# Designing an antibody against a DUF2190 family protein

The starting design is an antibody Fv, a pair of heavy-chain and light-chain variable domains, set against a DUF2190 family protein. All structures and outcomes here come from computer prediction, and none has been tested by experiment.

Target sequence: MASFKKFNLPFGHANYPSSDEVTVYATPANKASVVVGASISNNTEFDLPCDVWILKAGGTTKHYLAKSKRVPAGETVQLIDSGQKIVLVGEASNYDTVFANAPTVDDGATTSFSCWLSIYEDVN

Starting design: VH: EVQLLESGGGLVQPGGSLRLSCAASGISSISRYAMYWVRQAPGKGLEWIGSISSGSGGTTYYADSAKGRFTISRDNSKNTLYLQMNSLRAEDTAVYYCARLTSNYTGGLDLWGQGTLVTVSS VL: DIQMTQSPSSLSASVGDRVTITCQASESVEPYLIAWYQQKPGKAPKLLIYRNSNLQSGVPSRFSGSGSGTDFTLTISSLQPEDFATYYCQQHNFYNPYELTFGGGTKVEIK

In silico complex, binder last:
Amino acid sequence: MASFKKFNLPFGHANYPSSDEVTVYATPANKASVVVGASISNNTEFDLPCDVWILKAGGTTKHYLAKSKRVPAGETVQLIDSGQKIVLVGEASNYDTVFANAPTVDDGATTSFSCWLSIYEDVN
Amino acid sequence: EVQLLESGGGLVQPGGSLRLSCAASGISSISRYAMYWVRQAPGKGLEWIGSISSGSGGTTYYADSAKGRFTISRDNSKNTLYLQMNSLRAEDTAVYYCARLTSNYTGGLDLWGQGTLVTVSS
Amino acid sequence: DIQMTQSPSSLSASVGDRVTITCQASESVEPYLIAWYQQKPGKAPKLLIYRNSNLQSGVPSRFSGSGSGTDFTLTISSLQPEDFATYYCQQHNFYNPYELTFGGGTKVEIK
Repeated sequence: MASFKKFNLPFGHANYPSSDEVTVYATPANKASVVVGASISNNTEFDLPCDVWILKAGGTTKHYLAKSKRVPAGETVQLIDSGQKIVLVGEASNYDTVFANAPTVDDGATTSFSCWLSIYEDVN
Repeated sequence: EVQLLESGGGLVQPGGSLRLSCAASGISSISRYAMYWVRQAPGKGLEWIGSISSGSGGTTYYADSAKGRFTISRDNSKNTLYLQMNSLRAEDTAVYYCARLTSNYTGGLDLWGQGTLVTVSS
Repeated sequence: DIQMTQSPSSLSASVGDRVTITCQASESVEPYLIAWYQQKPGKAPKLLIYRNSNLQSGVPSRFSGSGSGTDFTLTISSLQPEDFATYYCQQHNFYNPYELTFGGGTKVEIK
């Protein structure tokens, strides 16, 4: 049964641009999902870079929604245009996944950005 | 007391190889920090050579002068950072320092070793 | 690559003088990516200032950093005998902070 869901995930990494990343959303097994909204907010007082990408199930190629995007302090950026839809598919053991990566700035800080996704899940 | 100590410097012929070590003490694990190699030729300024990110694996980054010739590695069980230098040239003659980054992303290099001299000459 | 040009390359000053050292980036740099170091002969560099204006622990308050855009300065408000040294600016790359660039250095000598 399809349902509309919203995800708000704070993220940030001490080791940007390292390979560390945060899973924002993984498509449930044997289901399809539609991303109908995506944005990021820089919650810091510093302009910072940010990456958001999709990894297709079983693949290694990053499909960027944002790649090394400079986001001004305190600003929110839309990652998809109004009316754009992105279909994500989960297989039995492989899932389309949304990842994010951005630096943290202060010692002990664990986040710097928030990612907001609006998803219509289980559309098959 | 937190310390970094470089070793492995010396005299080497052009085209030769040398491995530098940077042993950390007073730190439970150097993998918690980004680590850096910086060199200084006699009478000259500081030059960044390369870095390794924090974490158990670590991603390495190199200055153009070092790419393809130098390799940074870390042995977390020995709390030691390494710089493998191959195809050495006269212009690689310098004091080599290892250093630690103070904080994520925006820190400075707050802890330096004493340096070890590498001389490349025939 | 961003290049950092320090000026002057050397200066002579007396104890008690106000000393200003400048560092110019080849393109705009976020101030929080700037650090300053002091180095005495035969010694490793010592961190003085990080994030453009933050004093490292144990650094006297006569040292200060400022600047924005392409122009950054280190100021010593009243030069002391122990401050005769070479000073370096340094920046972190915005997209990859593991990459660093140092300025060419400024030697501060006794007049």

Numbering runs sequentially along each chain. The light chain makes most of the contacts: its first and third binding loops cover the target's F46 to P49, S68, R70, N15 and P17, while its second reaches V105 and D106. The heavy chain touches the target's N15, P103 and V105. Each trial is compared with the working design, the best one so far.

## The heavy-chain third loop and its light-chain neighbours

Trial 1. What happens with N to F at heavy-chain position 104 and Y to F at light-chain position 32? The asparagine only grazes the target's T104 to D107. The tyrosine rests on the target's F46 and hydrogen-bonds to the backbone of D47.

Result: Predicted affinity decreases sharply, and the model finds no reliable placement for the antibody. A bulky ring beside a polar loop, or the missing tyrosine hydroxyl, could be responsible.

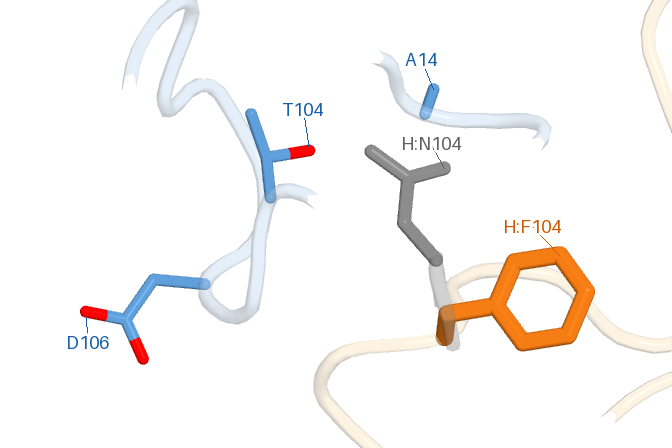
Heavy-chain N to F at position 104, overlaid on the earlier pose near target A14, T104 and D106, with the old side chain gray, the new one orange and target residues blue. Dashes in these pictures mark polar contacts in a single prediction; a bond that most other predictions lack is treated as absent in the text.

Trial 2. How does the design fare with Y to I at light-chain position 32 and Y to N at light-chain position 98? Y32 contacts the target's F46 and D47, while Y98 lies against the target's N15 and P17 and hydrogen-bonds to the N15 backbone.

Result: The variant is less likely to bind, by the model. Isoleucine still touches F46, but asparagine hardly reaches N15 to P17, and both hydrogen bonds disappear. New packing of light-chain P97 on target Y16 apparently cannot make up for the smaller side chains.

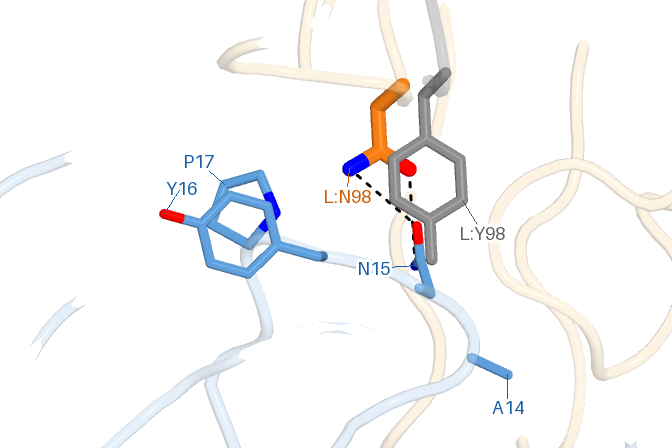
Light-chain Y to N at position 98, with target A14, N15, Y16 and P17.

Trial 3. What about N to D at heavy-chain position 104 with E to N at light-chain position 30? N104 skirts the target's acidic D106 and D107. E30 forms a salt bridge with the target's R70, although it also presses against the like-charged D47.

Result: There is a large decrease in predicted affinity, with no dependable pose. The pair removes the charge facing R70 and adds a negative charge near two aspartates, and either could hurt.

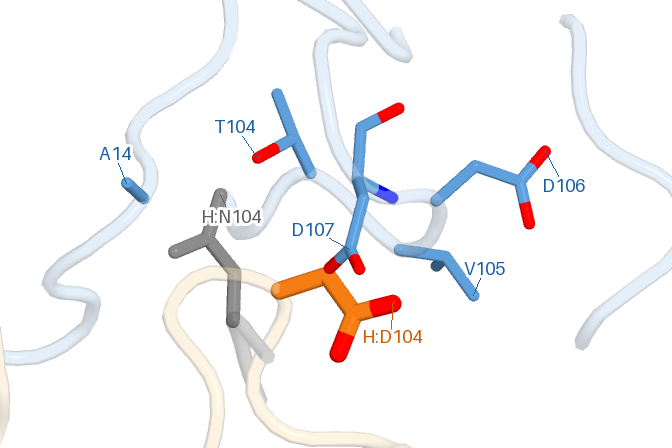
Heavy-chain N to D at position 104, overlaid on the earlier pose near target A14 and T104 to D107.

Trial 4. What follows from Y to V at both heavy-chain position 105 and light-chain position 32? The first tyrosine leans on the target's P103, and the second meets its F46 and D47.

Result: By the model, binding becomes much less likely, and the placement is uncertain. Short, branched valine may fit one or both sites poorly, but the trial cannot separate them.

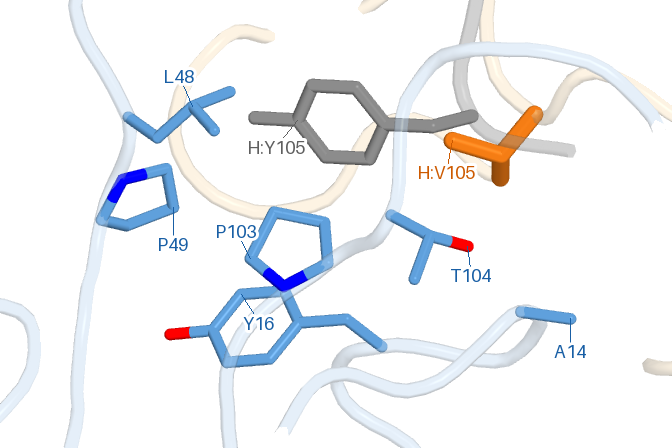
Heavy-chain Y to V at position 105, overlaid on the earlier pose near target A14, Y16, P103 and T104.

## Around the target's D47, P17 and R70

Trial 5. What does F to Q at light-chain position 94 do alone? The phenylalanine lies across the target's D47, L48, P49 and R70.

Result: Predicted affinity decreases steeply, and no convincing complex emerges. A flat, nonpolar ring probably covers this patch in a way that flexible, polar glutamine cannot.

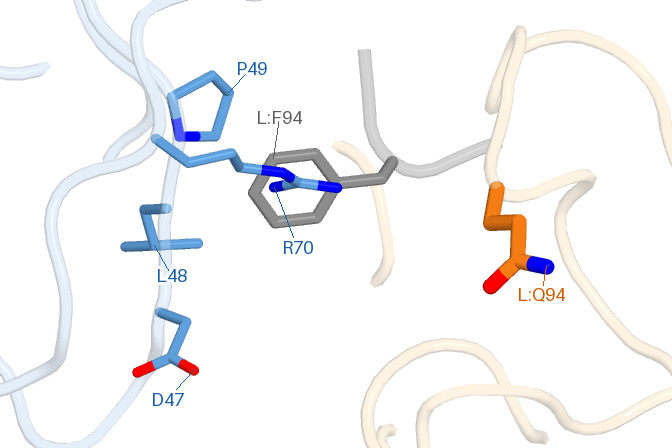
Light-chain F to Q at position 94, with target D47, L48, P49 and R70.

Trial 6. What if F to Q at light-chain position 94 is joined by N to L at heavy-chain position 104? F94 covers the target's P49 patch, while N104 sits at the fringe of its T104 loop.

Result: This variant is also far less likely to bind, by the model, and has no settled pose. The glutamine alone suffices for such a loss, so little can be learned about the leucine.

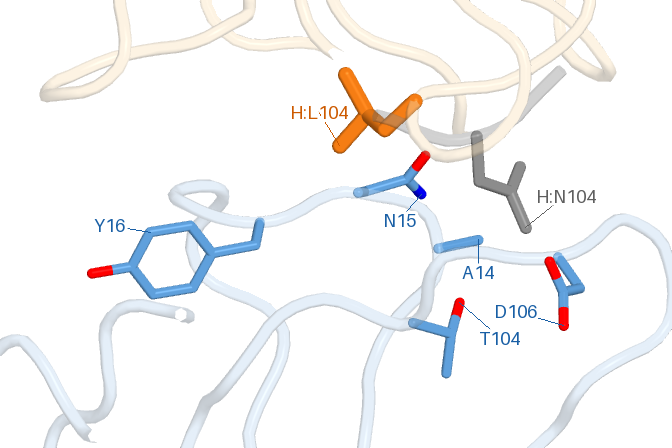
Heavy-chain N to L at position 104, overlaid on the earlier pose near target A14, T104 and D106.

Trial 7. How do S to F at heavy-chain position 103 and P to L at light-chain position 97 perform? The serine just brushes the target's D107, and the proline its Y16 and P17.

Result: Predicted affinity decreases, and the binding position becomes unclear. Such faint original contacts do not explain the loss; crowding or a change in loop shape might.

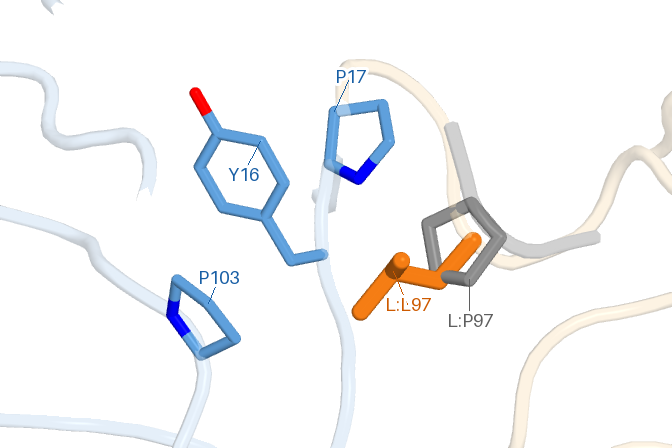
Light-chain P to L at position 97, with target Y16, P17 and P103.

Trial 8. What comes of N to S at heavy-chain position 104 and F to I at light-chain position 94? N104 lightly touches the target's T104 loop, and F94 spans its D47 to P49 and R70.

Result: The model makes binding far less likely and cannot place the antibody with confidence. Isoleucine is nonpolar but lacks the ring's broad face, which may matter, though the serine could contribute too.

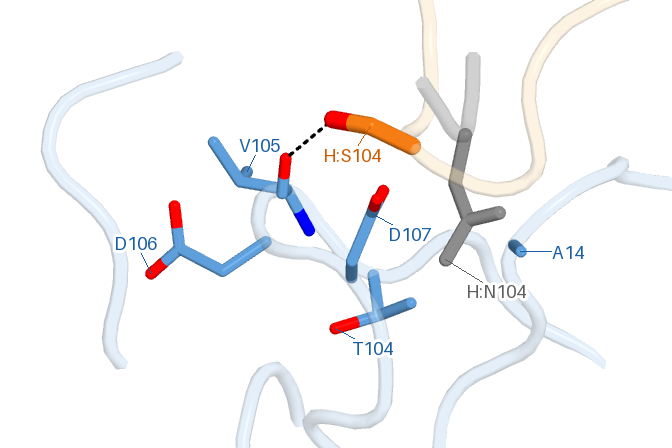
Heavy-chain N to S at position 104, with target A14 and T104 to D107.

Trial 9. What is the effect of E to G at light-chain position 30 with F to A at light-chain position 94? Both original residues contact the target's D47 and R70.

Result: A large decrease in predicted affinity follows, without a trustworthy pose. Removing both the salt bridge and the ring probably leaves little to hold this patch.

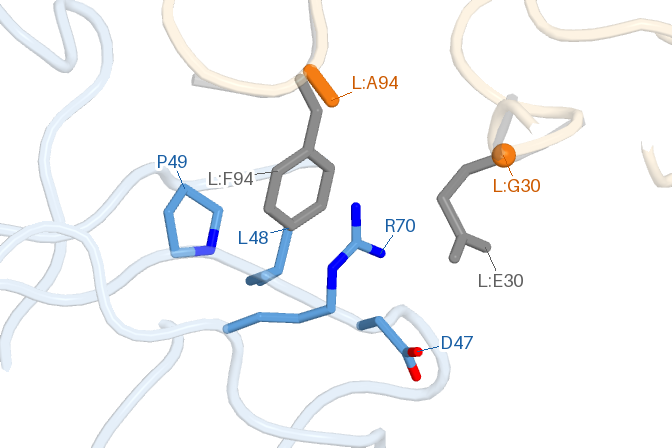
Light-chain F to A at position 94 and E to G at position 30, overlaid on the earlier pose near target D47, L48, P49 and R70.

Trial 10. What does P to G at light-chain position 97 change? The proline has only glancing contact with the target's Y16 and P17.

Result: Binding is much less likely, by the model, and no clear pose forms. Lost contacts hardly account for this. Glycine's flexibility may unsettle the loop that carries light-chain F94, Y95 and Y98.

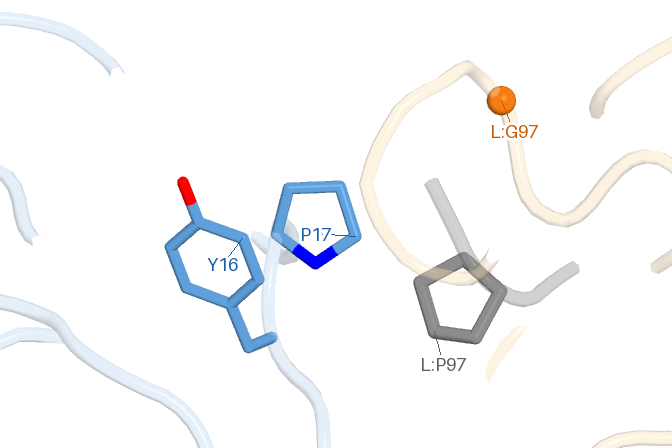
Light-chain P to G at position 97, overlaid on the earlier pose near target Y16 and P17.

Trial 11. What happens with E to D at light-chain position 30? The glutamate reaches alongside the target's D47 to pair with R70.

Result: Predicted affinity decreases greatly, leaving the pose in doubt. Aspartate keeps the charge but is one carbon shorter, so it may fall short of R70 while still being repelled by D47.

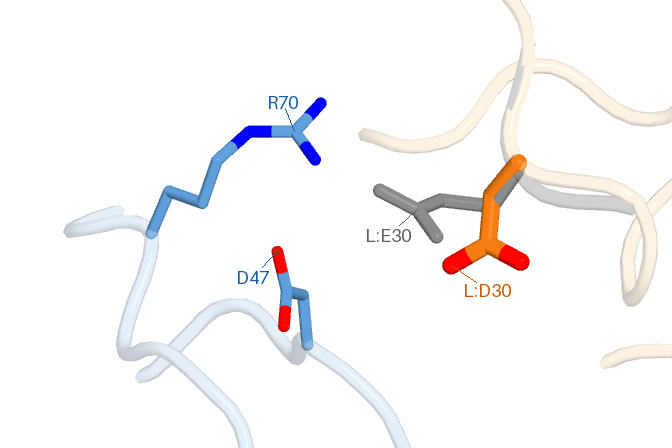
Light-chain E to D at position 30, overlaid on the earlier pose near target D47 and R70.

## The target's A14 and V105 loops

Trial 12. What about Y to N at heavy-chain position 105 and R to K at light-chain position 51? The tyrosine rests on the target's P103. The arginine touches the target's V105, hydrogen-bonds to its backbone and forms a salt bridge with D106.

Result: The variant is more likely to bind, by the model, and becomes the working design with both substitutions. Heavy-chain N105 packs against target N15 and hydrogen-bonds to the backbones of A14 and Y16, including a backbone-to-backbone bond with A14. Light-chain K51 keeps the V105 hydrogen bond but not the salt bridge.

Elsewhere, heavy-chain N104 bonds to the target's T104 backbone, light-chain P97 packs on target Y16, and light-chain E30 replaces Y32 in bonding to the target's D47 backbone. The new hydrogen bonds plausibly explain the gain, though neither substitution is tested alone.

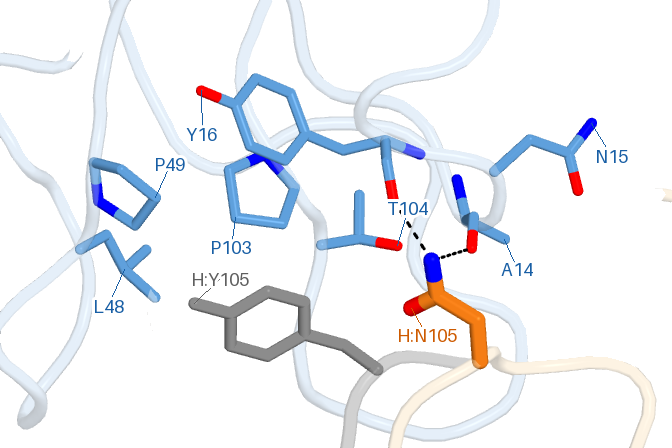
Heavy-chain Y to N at position 105, with target A14, N15, Y16 and P103.

Trial 13. What does Y to K at light-chain position 50 do? This framework tyrosine has no consistent contact with the target.

Result: Predicted affinity increases, and the lysine is carried forward in the working design. It forms a salt bridge with the target's D107, which seems to outweigh the loss of one hydrogen bond from heavy-chain N105 to target A14.

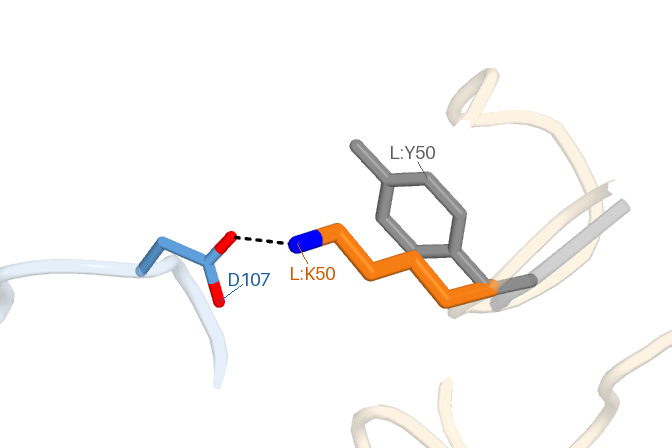
Light-chain Y to K at position 50, with target D107.

Trial 14. How does N to L at heavy-chain position 105 fare? The asparagine touches the target's N15 and bonds to the backbones of A14 and Y16.

Result: By the model, the design is far less likely to bind. Leucine packs on A14 to Y16 but makes neither hydrogen bond, and heavy-chain N104 loses its bonds to target T104. The nonpolar branch probably keeps the loop from seating against the target's backbone.

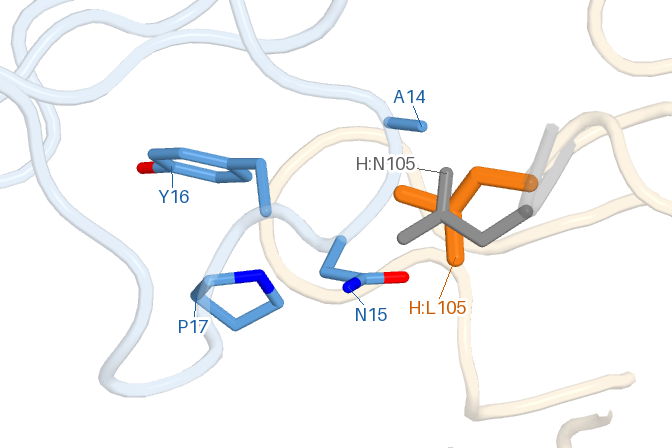
Heavy-chain N to L at position 105, with target A14 to P17.

Trial 15. What if N to G at heavy-chain position 105 accompanies P to L at light-chain position 97? N105 holds the target's A14 to Y16, and P97 now rests on target Y16.

Result: Predicted affinity is essentially unchanged, so the working design stays. Glycine preserves the A14 backbone bond, while leucine packs on N15 and Y16 and bonds backbone to backbone with Y16. Light-chain Y32 regains its bond to target D47, and light-chain K51 pairs with target D107. Heavy-chain N104 and light-chain Y98 lose their bonds to the target's T104 and N15 backbones. Gains and losses appear to balance, and position 97 evidently need not be proline in this setting.

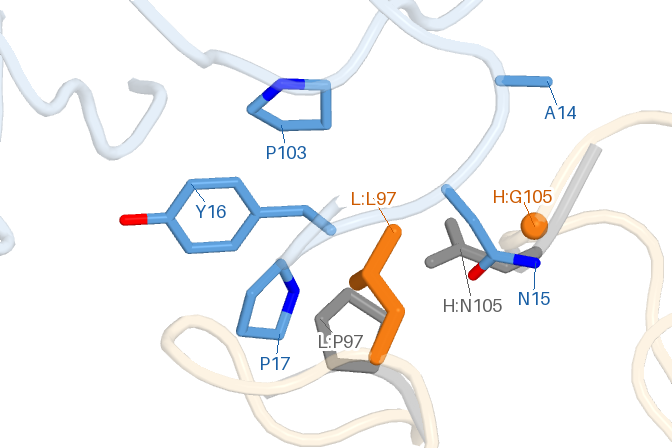
Heavy-chain N to G at position 105 and light-chain P to L at position 97, with target A14 to P17 and P103.

## The light-chain tyrosines

Trial 16. What follows from Y to K at light-chain position 95? The tyrosine lies against the target's P49 and S68.

Result: Predicted affinity decreases drastically, and the model offers no firm placement. Lysine gives up the ring and puts a positive charge near the target's R70, both plausible costs.

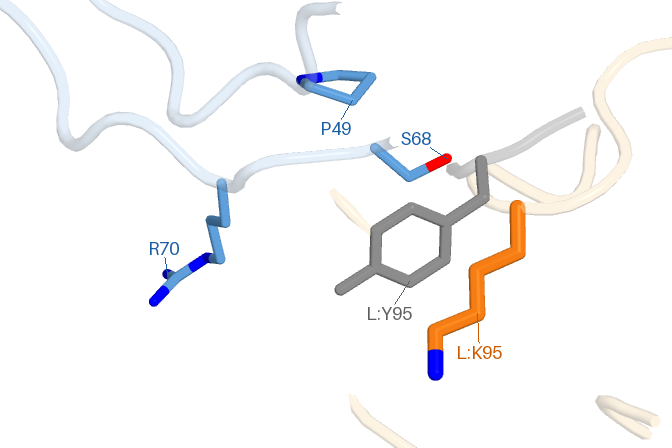
Light-chain Y to K at position 95, with target P49, S68 and R70.

Trial 17. What about Y to Q at light-chain position 32 with Y to F at light-chain position 98? Y32 now sits against the target's F46, L48 and V105. Y98 covers the target's N15, P17 and S18 and bonds to the N15 backbone.

Result: The variant is much less likely to bind, by the model, with no reliable pose. Polar glutamine may suit those nonpolar neighbours poorly, and phenylalanine lacks a hydroxyl for hydrogen bonding, but their shares are unknown.

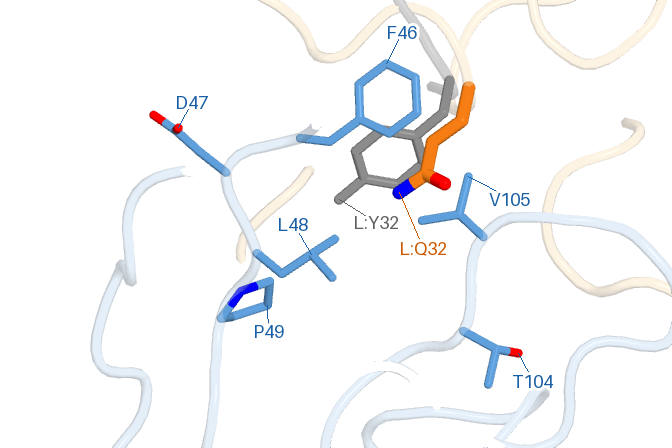
Light-chain Y to Q at position 32, overlaid on the earlier pose near target F46, D47, L48 and V105.

## What this target wants from a binder

The best design comes from trial 13 and carries Y to N at heavy-chain position 105, Y to K at light-chain position 50 and R to K at light-chain position 51. Its predicted affinity is far above that of the start, although the model has only moderate confidence in the interface.

Final design: VH: EVQLLESGGGLVQPGGSLRLSCAASGISSISRYAMYWVRQAPGKGLEWIGSISSGSGGTTYYADSAKGRFTISRDNSKNTLYLQMNSLRAEDTAVYYCARLTSNNTGGLDLWGQGTLVTVSS VL: DIQMTQSPSSLSASVGDRVTITCQASESVEPYLIAWYQQKPGKAPKLLIKKNSNLQSGVPSRFSGSGSGTDFTLTISSLQPEDFATYYCQQHNFYNPYELTFGGGTKVEIK

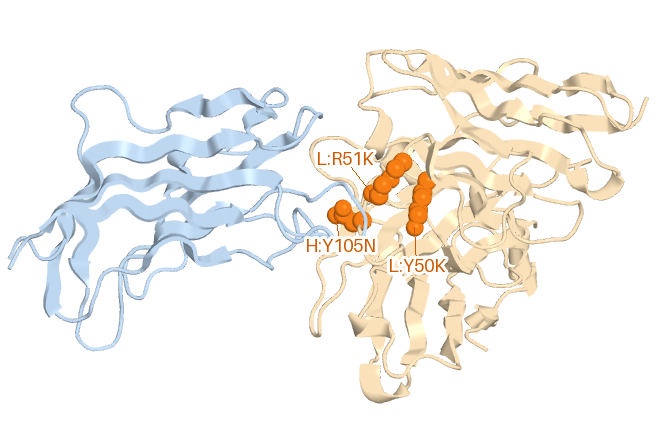
The whole final complex, with the target pale blue, the binder pale orange and side chains that differ from the start as orange spheres.

The predictions favor aromatic light-chain residues over the target's F46 to P49 patch. F94 and Y95 have the clearest support, since each is costly to replace alone. Y32 on that patch and Y98 on the target's N15 loop also look worth keeping, though they change only in paired trials.

They also favor well-placed light-chain charges: a glutamate at position 30, long enough to reach target R70, and a lysine at position 50 facing target D107. Lysine at position 51 can hold the target's V105 backbone.

At heavy-chain position 105, the model prefers a residue that lets the loop hydrogen-bond to the target's A14 backbone. Asparagine does so, as does glycine when paired with light-chain L97. Heavy-chain N104 bonds to target T104 in the final design, but its importance is never isolated.

The predictions argue against leucine at heavy-chain position 105 and, on the light chain, aspartate at 30, glutamine at 94, lysine at 95 and glycine at 97, where even a residue with little target contact may help shape the loop.